The surface covered by this nanobody was a largely helical patch on the middle component of a three-component ABC system from the Rhizobium/Agrobacterium group. Nonpolar side chains made up much of the patch, with polar groups among them and a short strand and loops at its edges. Every effect described here came from computed structures and their predicted interfaces, and none was confirmed by experiment.

The target sequence was: MRANHEELILRNPVLGACLFWQFARTFAESRDDDYPTLPLFFIVAAMLFHKPTVEKAYRMNFESGILKAISDRPDIIAGLQSRMEDYSKSTLLTLQVAASAKLLSRVASDGMPSFRAIGNELPRELRRPESPVTEMLAASKRLGAWFASESSLAVQRHLRVEF

The starting nanobody sequence was: QVQLVESGGGSVQAGGSLRLSCAASGSGFVILRMGWYRQAPGKQRELVAAIFMGLSTKYADFVKGRFTISRDNAKNTVYLQMNSLKPEDTAVYYCKAIVVSVDNLLDESEYWGQGTQVTVSS

Residues are numbered sequentially along each chain, without an antibody numbering scheme. In the starting model, the binder's CDR2 placed F52, M53 and L55 around the target's F42, while its G54 made a backbone hydrogen bond with the target's F163. From CDR1, V30 lay against the target's P113 and L32 against its L92. CDR3 brought V102 to the target's R106, and L105 and L106 to the target helix bearing L93, L95 and Q96. Each variant was made by mutating the running best, initially this starting design.

The first variant, L to E at position 55, was predicted to underperform the running best. The binder's L55 had rested against the target's F42 and M84, with its backbone hydrogen-bonded to Q81 and E162. With glutamate, the model could not place the binder reliably. A carboxylate is costly to bury beside aromatic and methionine side chains, which probably contributed to the loss.

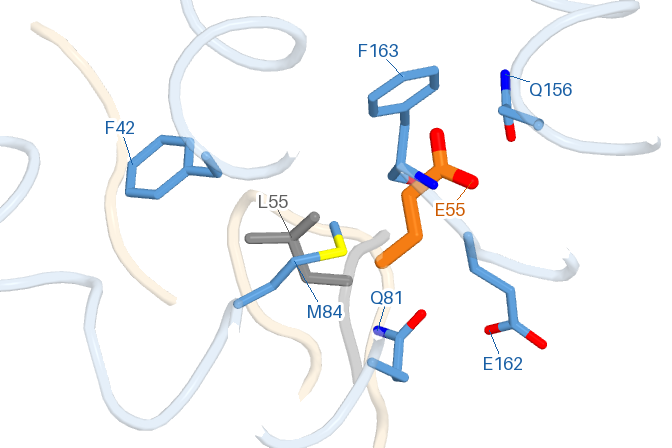
L to E at position 55, laid onto the earlier pose near target F42, Q81, M84 and E162, with the old side chain gray, the new one orange and the target's residues blue. Only one of the repeated predictions is pictured each time, with dashes for its possible hydrogen bonds; only those that persist from model to model count as bonds in the text.

For L to Q at position 55, predicted binding strength was lower than for the running best, and the binding mode was again uncertain. Glutamine has about the shape of glutamate without its charge, so charge alone was unlikely to explain the previous result. The site beside the target's F42 and M84 appeared to prefer a nonpolar side chain.

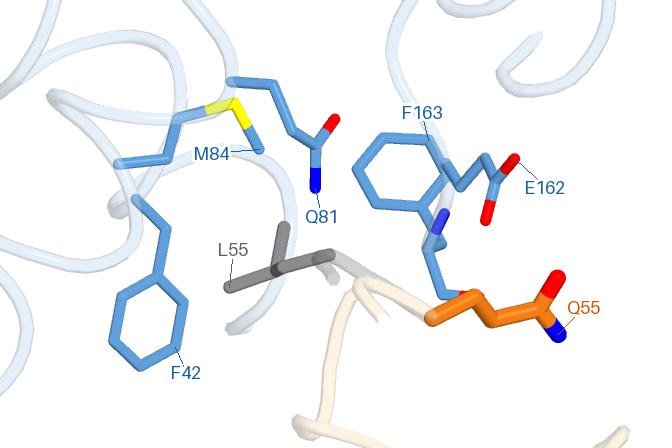
L to Q at position 55, laid onto the earlier pose near target F42, Q81 and M84.

When F to L at position 52 and T to S at position 57 were introduced together, the predicted effect on binding was an impairment. In CDR2, F52 had lain against the target's F42 and S88, whereas T57 only grazed its E162. No dependable pose emerged. Losing an aromatic ring beside F42 was a plausible cause, but the two mutations were not separated.

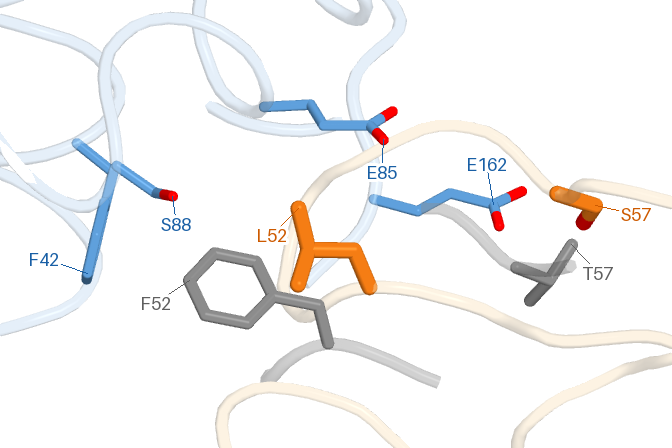
F to L at position 52 and T to S at position 57, with target F42, E85, S88 and E162.

A variant combining S to D at position 56 with L to S at position 106 fell far below the running best in the prediction. The binder's S56 had hydrogen-bonded to the target's E85, and its L106 had covered the target's L93 and Q96. The new complex could not be modelled with confidence. Aspartate might have repelled E85, and serine offered much less nonpolar surface than leucine, so either mutation could have been responsible.

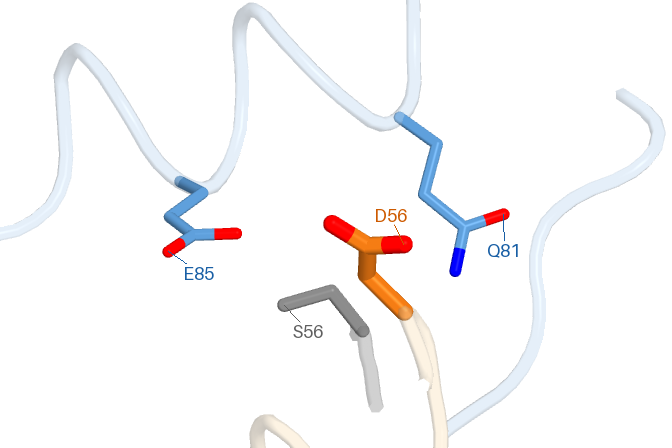
S to D at position 56, with target Q81 and E85.

With N to G at position 104, modelled binding was weaker than for the running best. This CDR3 asparagine had only brushed the target's Q96, yet without it the binder's placement became unclear. So slight a contact did not explain the result. Glycine allows a backbone more freedom and may have loosened the loop that presented the binder's L105 and L106.

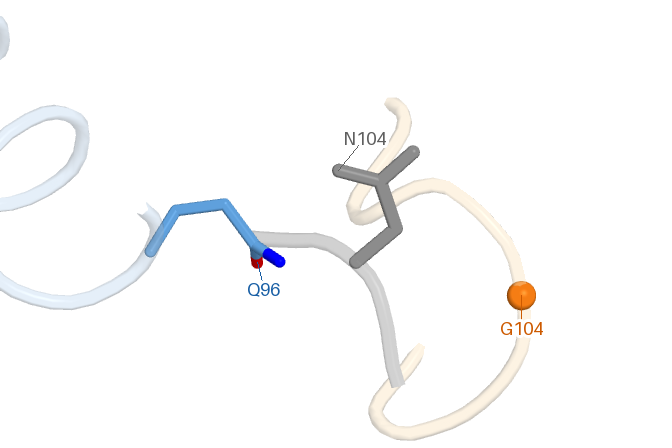
N to G at position 104, laid onto the earlier pose near target Q96.

Introducing F to Y at position 52 and L to A at position 55 was predicted to impair binding. Both original side chains had met the target's F42, and the variant had no well-defined pose. Tyrosine added a hydroxyl to a contacting ring, while alanine removed most of the side chain that had reached the target's M84. A need for nonpolar bulk at position 55 would fit all three replacements there, although the tyrosine could also have contributed.

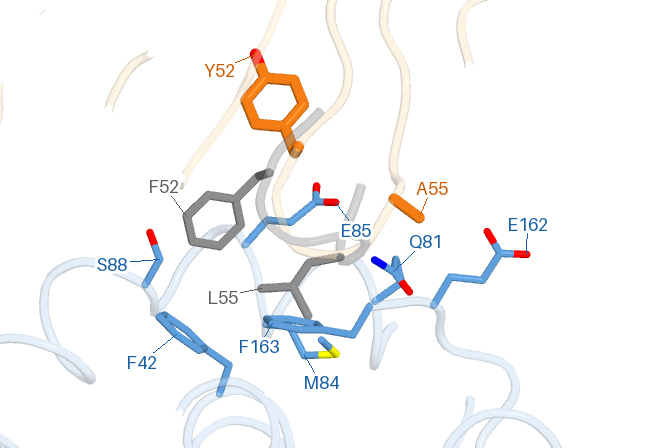
F to Y at position 52 and L to A at position 55, with target F42, Q81, M84, E85 and S88.

The variant with K to R at position 58 roughly matched the running best in the prediction. The CDR2 lysine had made no consistent contact with the target, whereas arginine formed a salt bridge with the target's E85. An ion pair near solvent often gains little, because both partners must give up water and mobility to form it. That may have applied here, and the mutation was not kept.

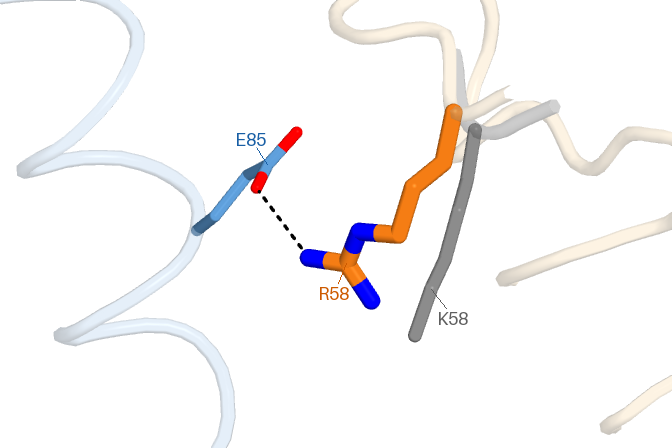
K to R at position 58, with target E85.

For V to L at position 30, computed binding strength was lower than for the running best. The CDR1 valine had sat against the target's P113, and leucine left the pose unresolved. Both residues are nonpolar, so shape was the likelier problem: the longer leucine may have crowded this target loop.

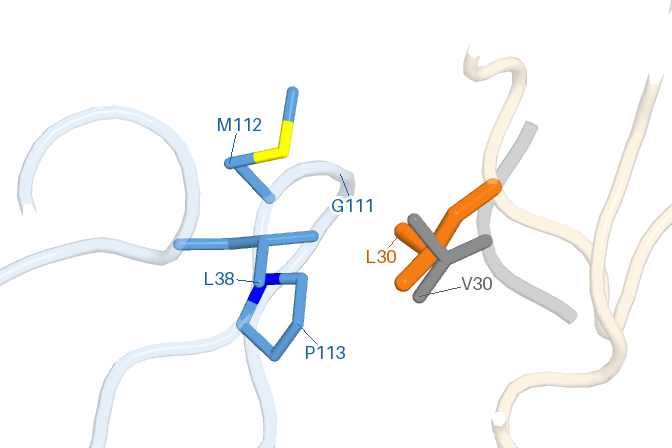
V to L at position 30, with target L38, M112 and P113.

When I to V at position 31 was introduced, the prediction was an improvement in binding. Neither side chain made steady contact with the target, but contacts around this CDR1 position shifted. The binder's V30 reached the target's M112, its R33 formed a salt bridge with E85, and its F52 also met E85, while its M53 lost contact with L38. Removing one methyl group may have let the loops settle differently. This variant became the running best.

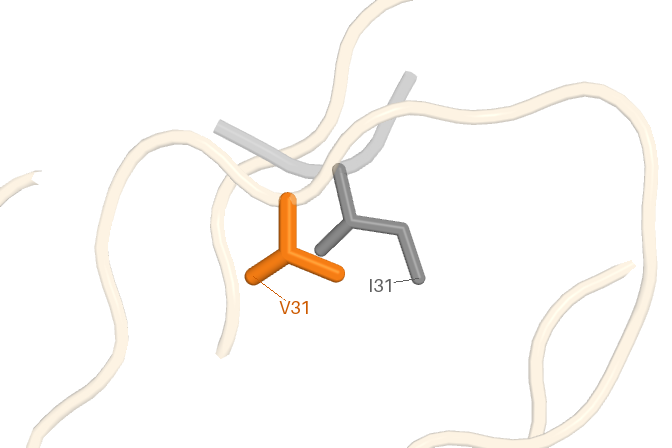
I to V at position 31, with no target residue close enough to be drawn.

The pair V to T at position 99 and S to E at position 101 was predicted to outperform the running best. Neither CDR3 position engaged the target consistently before or after mutation, so the contacts offered no explanation. An effect on loop shape or overall charge was possible, and neither mutation could be credited alone. Both were carried forward with V31.

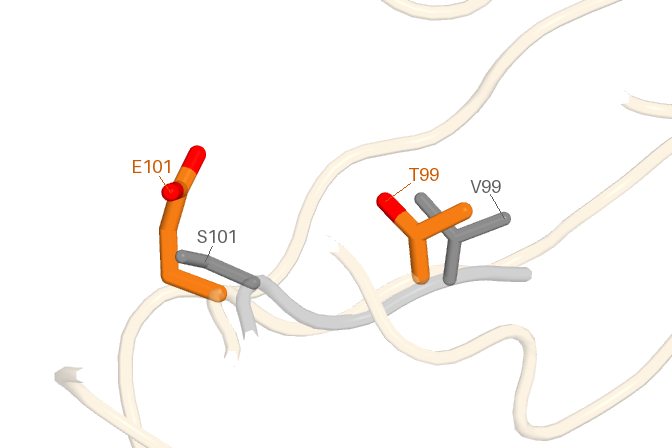
V to T at position 99 and S to E at position 101, with no target residue close enough to be drawn.

With N to T at position 104, predicted binding was far weaker than for the running best. Threonine, like asparagine, made only glancing contact with the target's Q96, but the neighboring binder residue L105 lost its backbone hydrogen bond to Q96. Threonine branches at its beta carbon and tends to favor extended backbones, whereas asparagine suits tight turns. Together with the glycine result, this suggested that N104 held the loop in a particular shape.

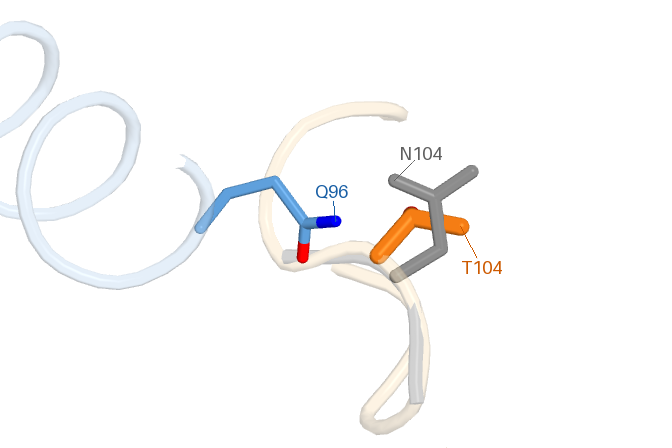
N to T at position 104, with target Q96.

Introducing G to P at position 54 and L to I at position 105 brought a large predicted impairment. The binder's G54 had shared a backbone hydrogen bond with the target's F163, and its L105 had nestled against the target's L92 and L95 while bonding to Q96 through its backbone. No reliable pose remained. Proline restricts the backbone and lacks an amide hydrogen, and isoleucine moves the side-chain branch closer to the main chain. Either could have disturbed the fit.

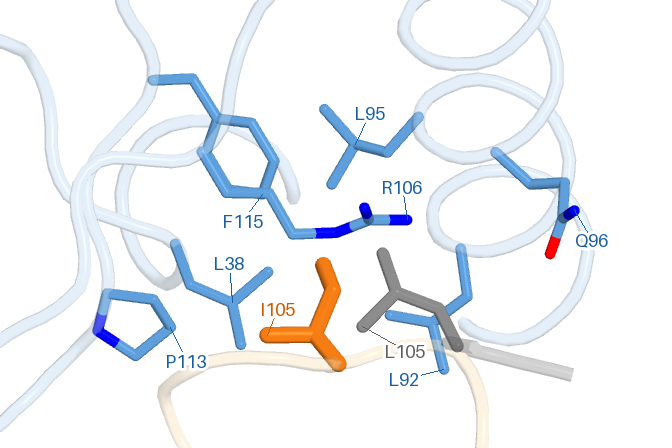
L to I at position 105, with target L92, L95, Q96 and F115.

The variant with R to T at position 33 surpassed the running best in the prediction. By this stage the CDR1 arginine only skimmed the target's E85 and S88, and threonine made no lasting contact. Elsewhere, the backbone hydrogen bond from the binder's L55 to the target's Q81, present at the start but since weakened or lost, reappeared. Removing a long, little-used side chain may have allowed CDR2 to seat better. T33 joined V31, T99 and E101 in the running best.

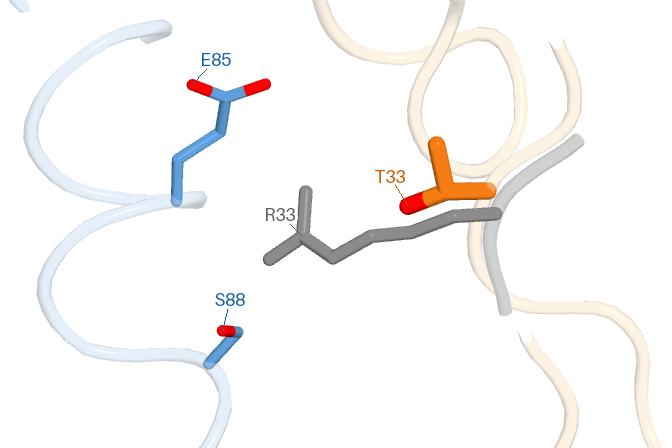
R to T at position 33, with target E85 and S88.

For E to D at position 110, modelled binding strength was about level with the running best. Neither residue at this CDR3 position had a regular partner on the target. Shortening the side chain while preserving its charge evidently mattered little, and E110 was retained.

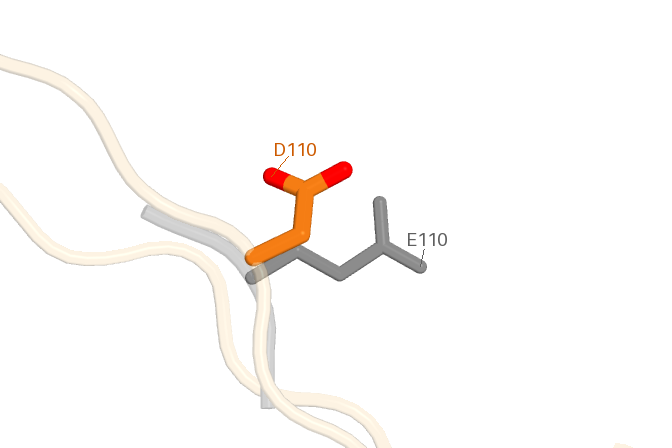
E to D at position 110, with no target residue close enough to be drawn.

When K to Y at position 58 and L to G at position 106 were introduced, binding was predicted to be severely impaired. The binder's K58 had no stable contact to lose, whereas its L106 had lain across the target's L93 and Q96. The model could not settle on a pose. Both variants that removed this leucine fared very poorly, which pointed to its importance, although each carried a second mutation.

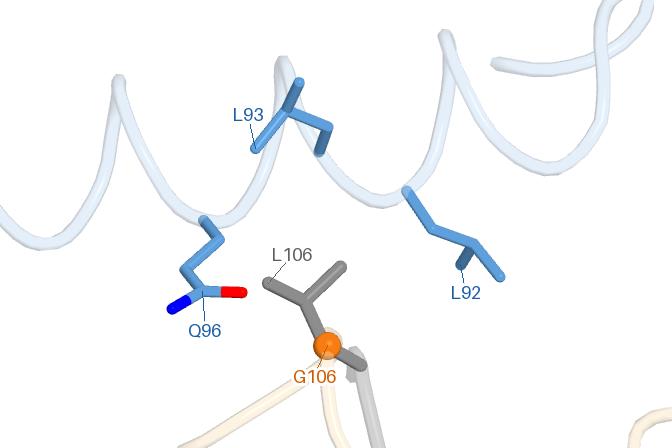
L to G at position 106, with target L92, L93 and Q96.

The mutation L to Q at position 105 left the variant far behind the running best in the prediction. The binder's leucine had fitted against the target's L92 and L95, and glutamine gave no trustworthy placement. Because this mutation came alone, it tied the loss to position 105. A polar amide was probably a poor partner for the target's leucines, and the earlier isoleucine variant left open whether leucine's exact shape mattered too.

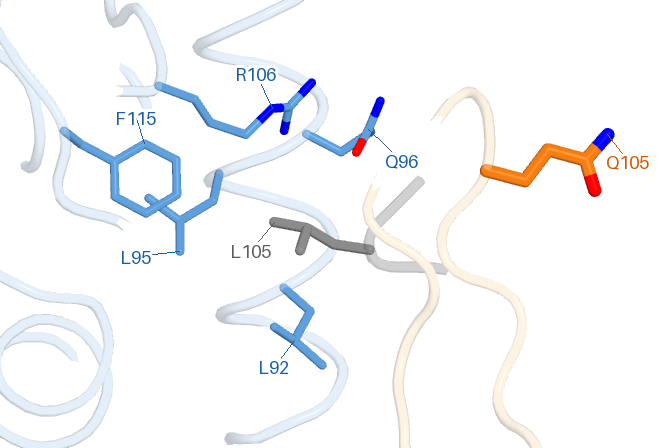
L to Q at position 105, laid onto the earlier pose near target L92, L95 and Q96.

With N to V at position 104, computed binding was much weaker than for the running best. Valine kept the marginal contact with the target's Q96, but CDR3 rearranged its other contacts. The binder's V102 met the target's P113 and lost its backbone hydrogen bond to R106, which the binder's D103 took over. As with threonine, the backbone bond from L105 to the target's Q96 disappeared. A second beta-branched residue had thus broken the same bond, supporting a structural role for asparagine.

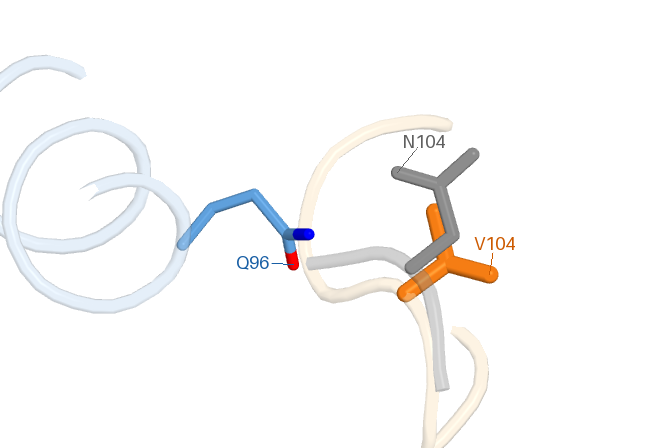
N to V at position 104, with target Q96.

When N to T at position 104 was introduced again, now alongside T33, the prediction was a large impairment. In place of the light touch between the binder's N104 and the target's Q96, there was no convincing pose at all. The gain from the CDR1 mutation had not made CDR3 tolerant of threonine, and N104 stayed.

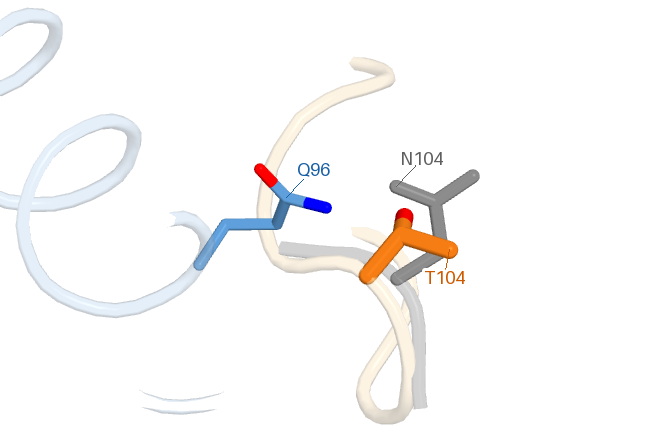
N to T at position 104 in the design carrying T33, with target Q96.

The best design overall combined I to V at position 31, R to T at position 33, V to T at position 99 and S to E at position 101. It was predicted to bind far better than the starting design, although confidence in its interface was only moderate.

Its sequence was: QVQLVESGGGSVQAGGSLRLSCAASGSGFVVLTMGWYRQAPGKQRELVAAIFMGLSTKYADFVKGRFTISRDNAKNTVYLQMNSLKPEDTAVYYCKAITVEVDNLLDESEYWGQGTQVTVSS

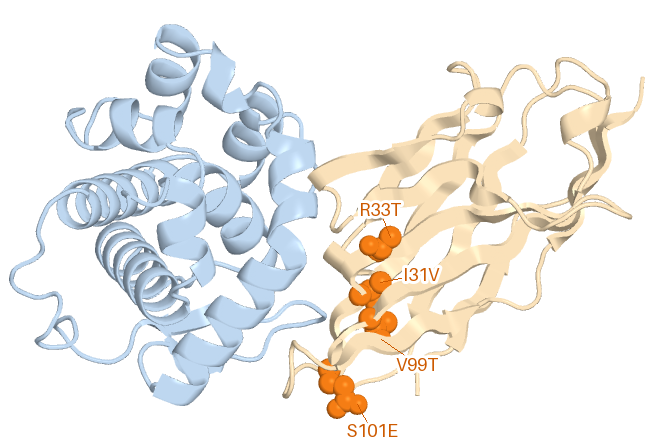
The whole final complex, with the target pale blue, the binder pale orange and the side chains that differ from the start as orange spheres.

The predictions favored a binder that covered two nonpolar areas of this target. Around the target's F42, the final design used the aromatic F52, the flexible M53, and L55, which also reached P39, I43, M84, V161 and F163. Along the target's L92, L93 and L95, it used the leucines at binder positions 32, 105 and 106, while the compact V30 suited the target's P113. Hydrogen bonds supported this packing, linking the binder's S56 to E85 and the backbones of its G54, L55, V102 and L105 to the target's E162, Q81, R106 and Q96, respectively.

The predictions disfavored polar side chains at binder positions 55 and 105, leucine at 30, and glycine or beta-branched residues in place of N104. Paired mutations gave less certain grounds for preserving F52, G54, S56 and L106. An added salt bridge to the target's E85 brought no clear benefit. The modelled gains came from keeping the contacting residues and adjusting nearby loop positions that made little or no contact themselves, with smaller side chains at 31 and 33 and the polar pair at 99 and 101.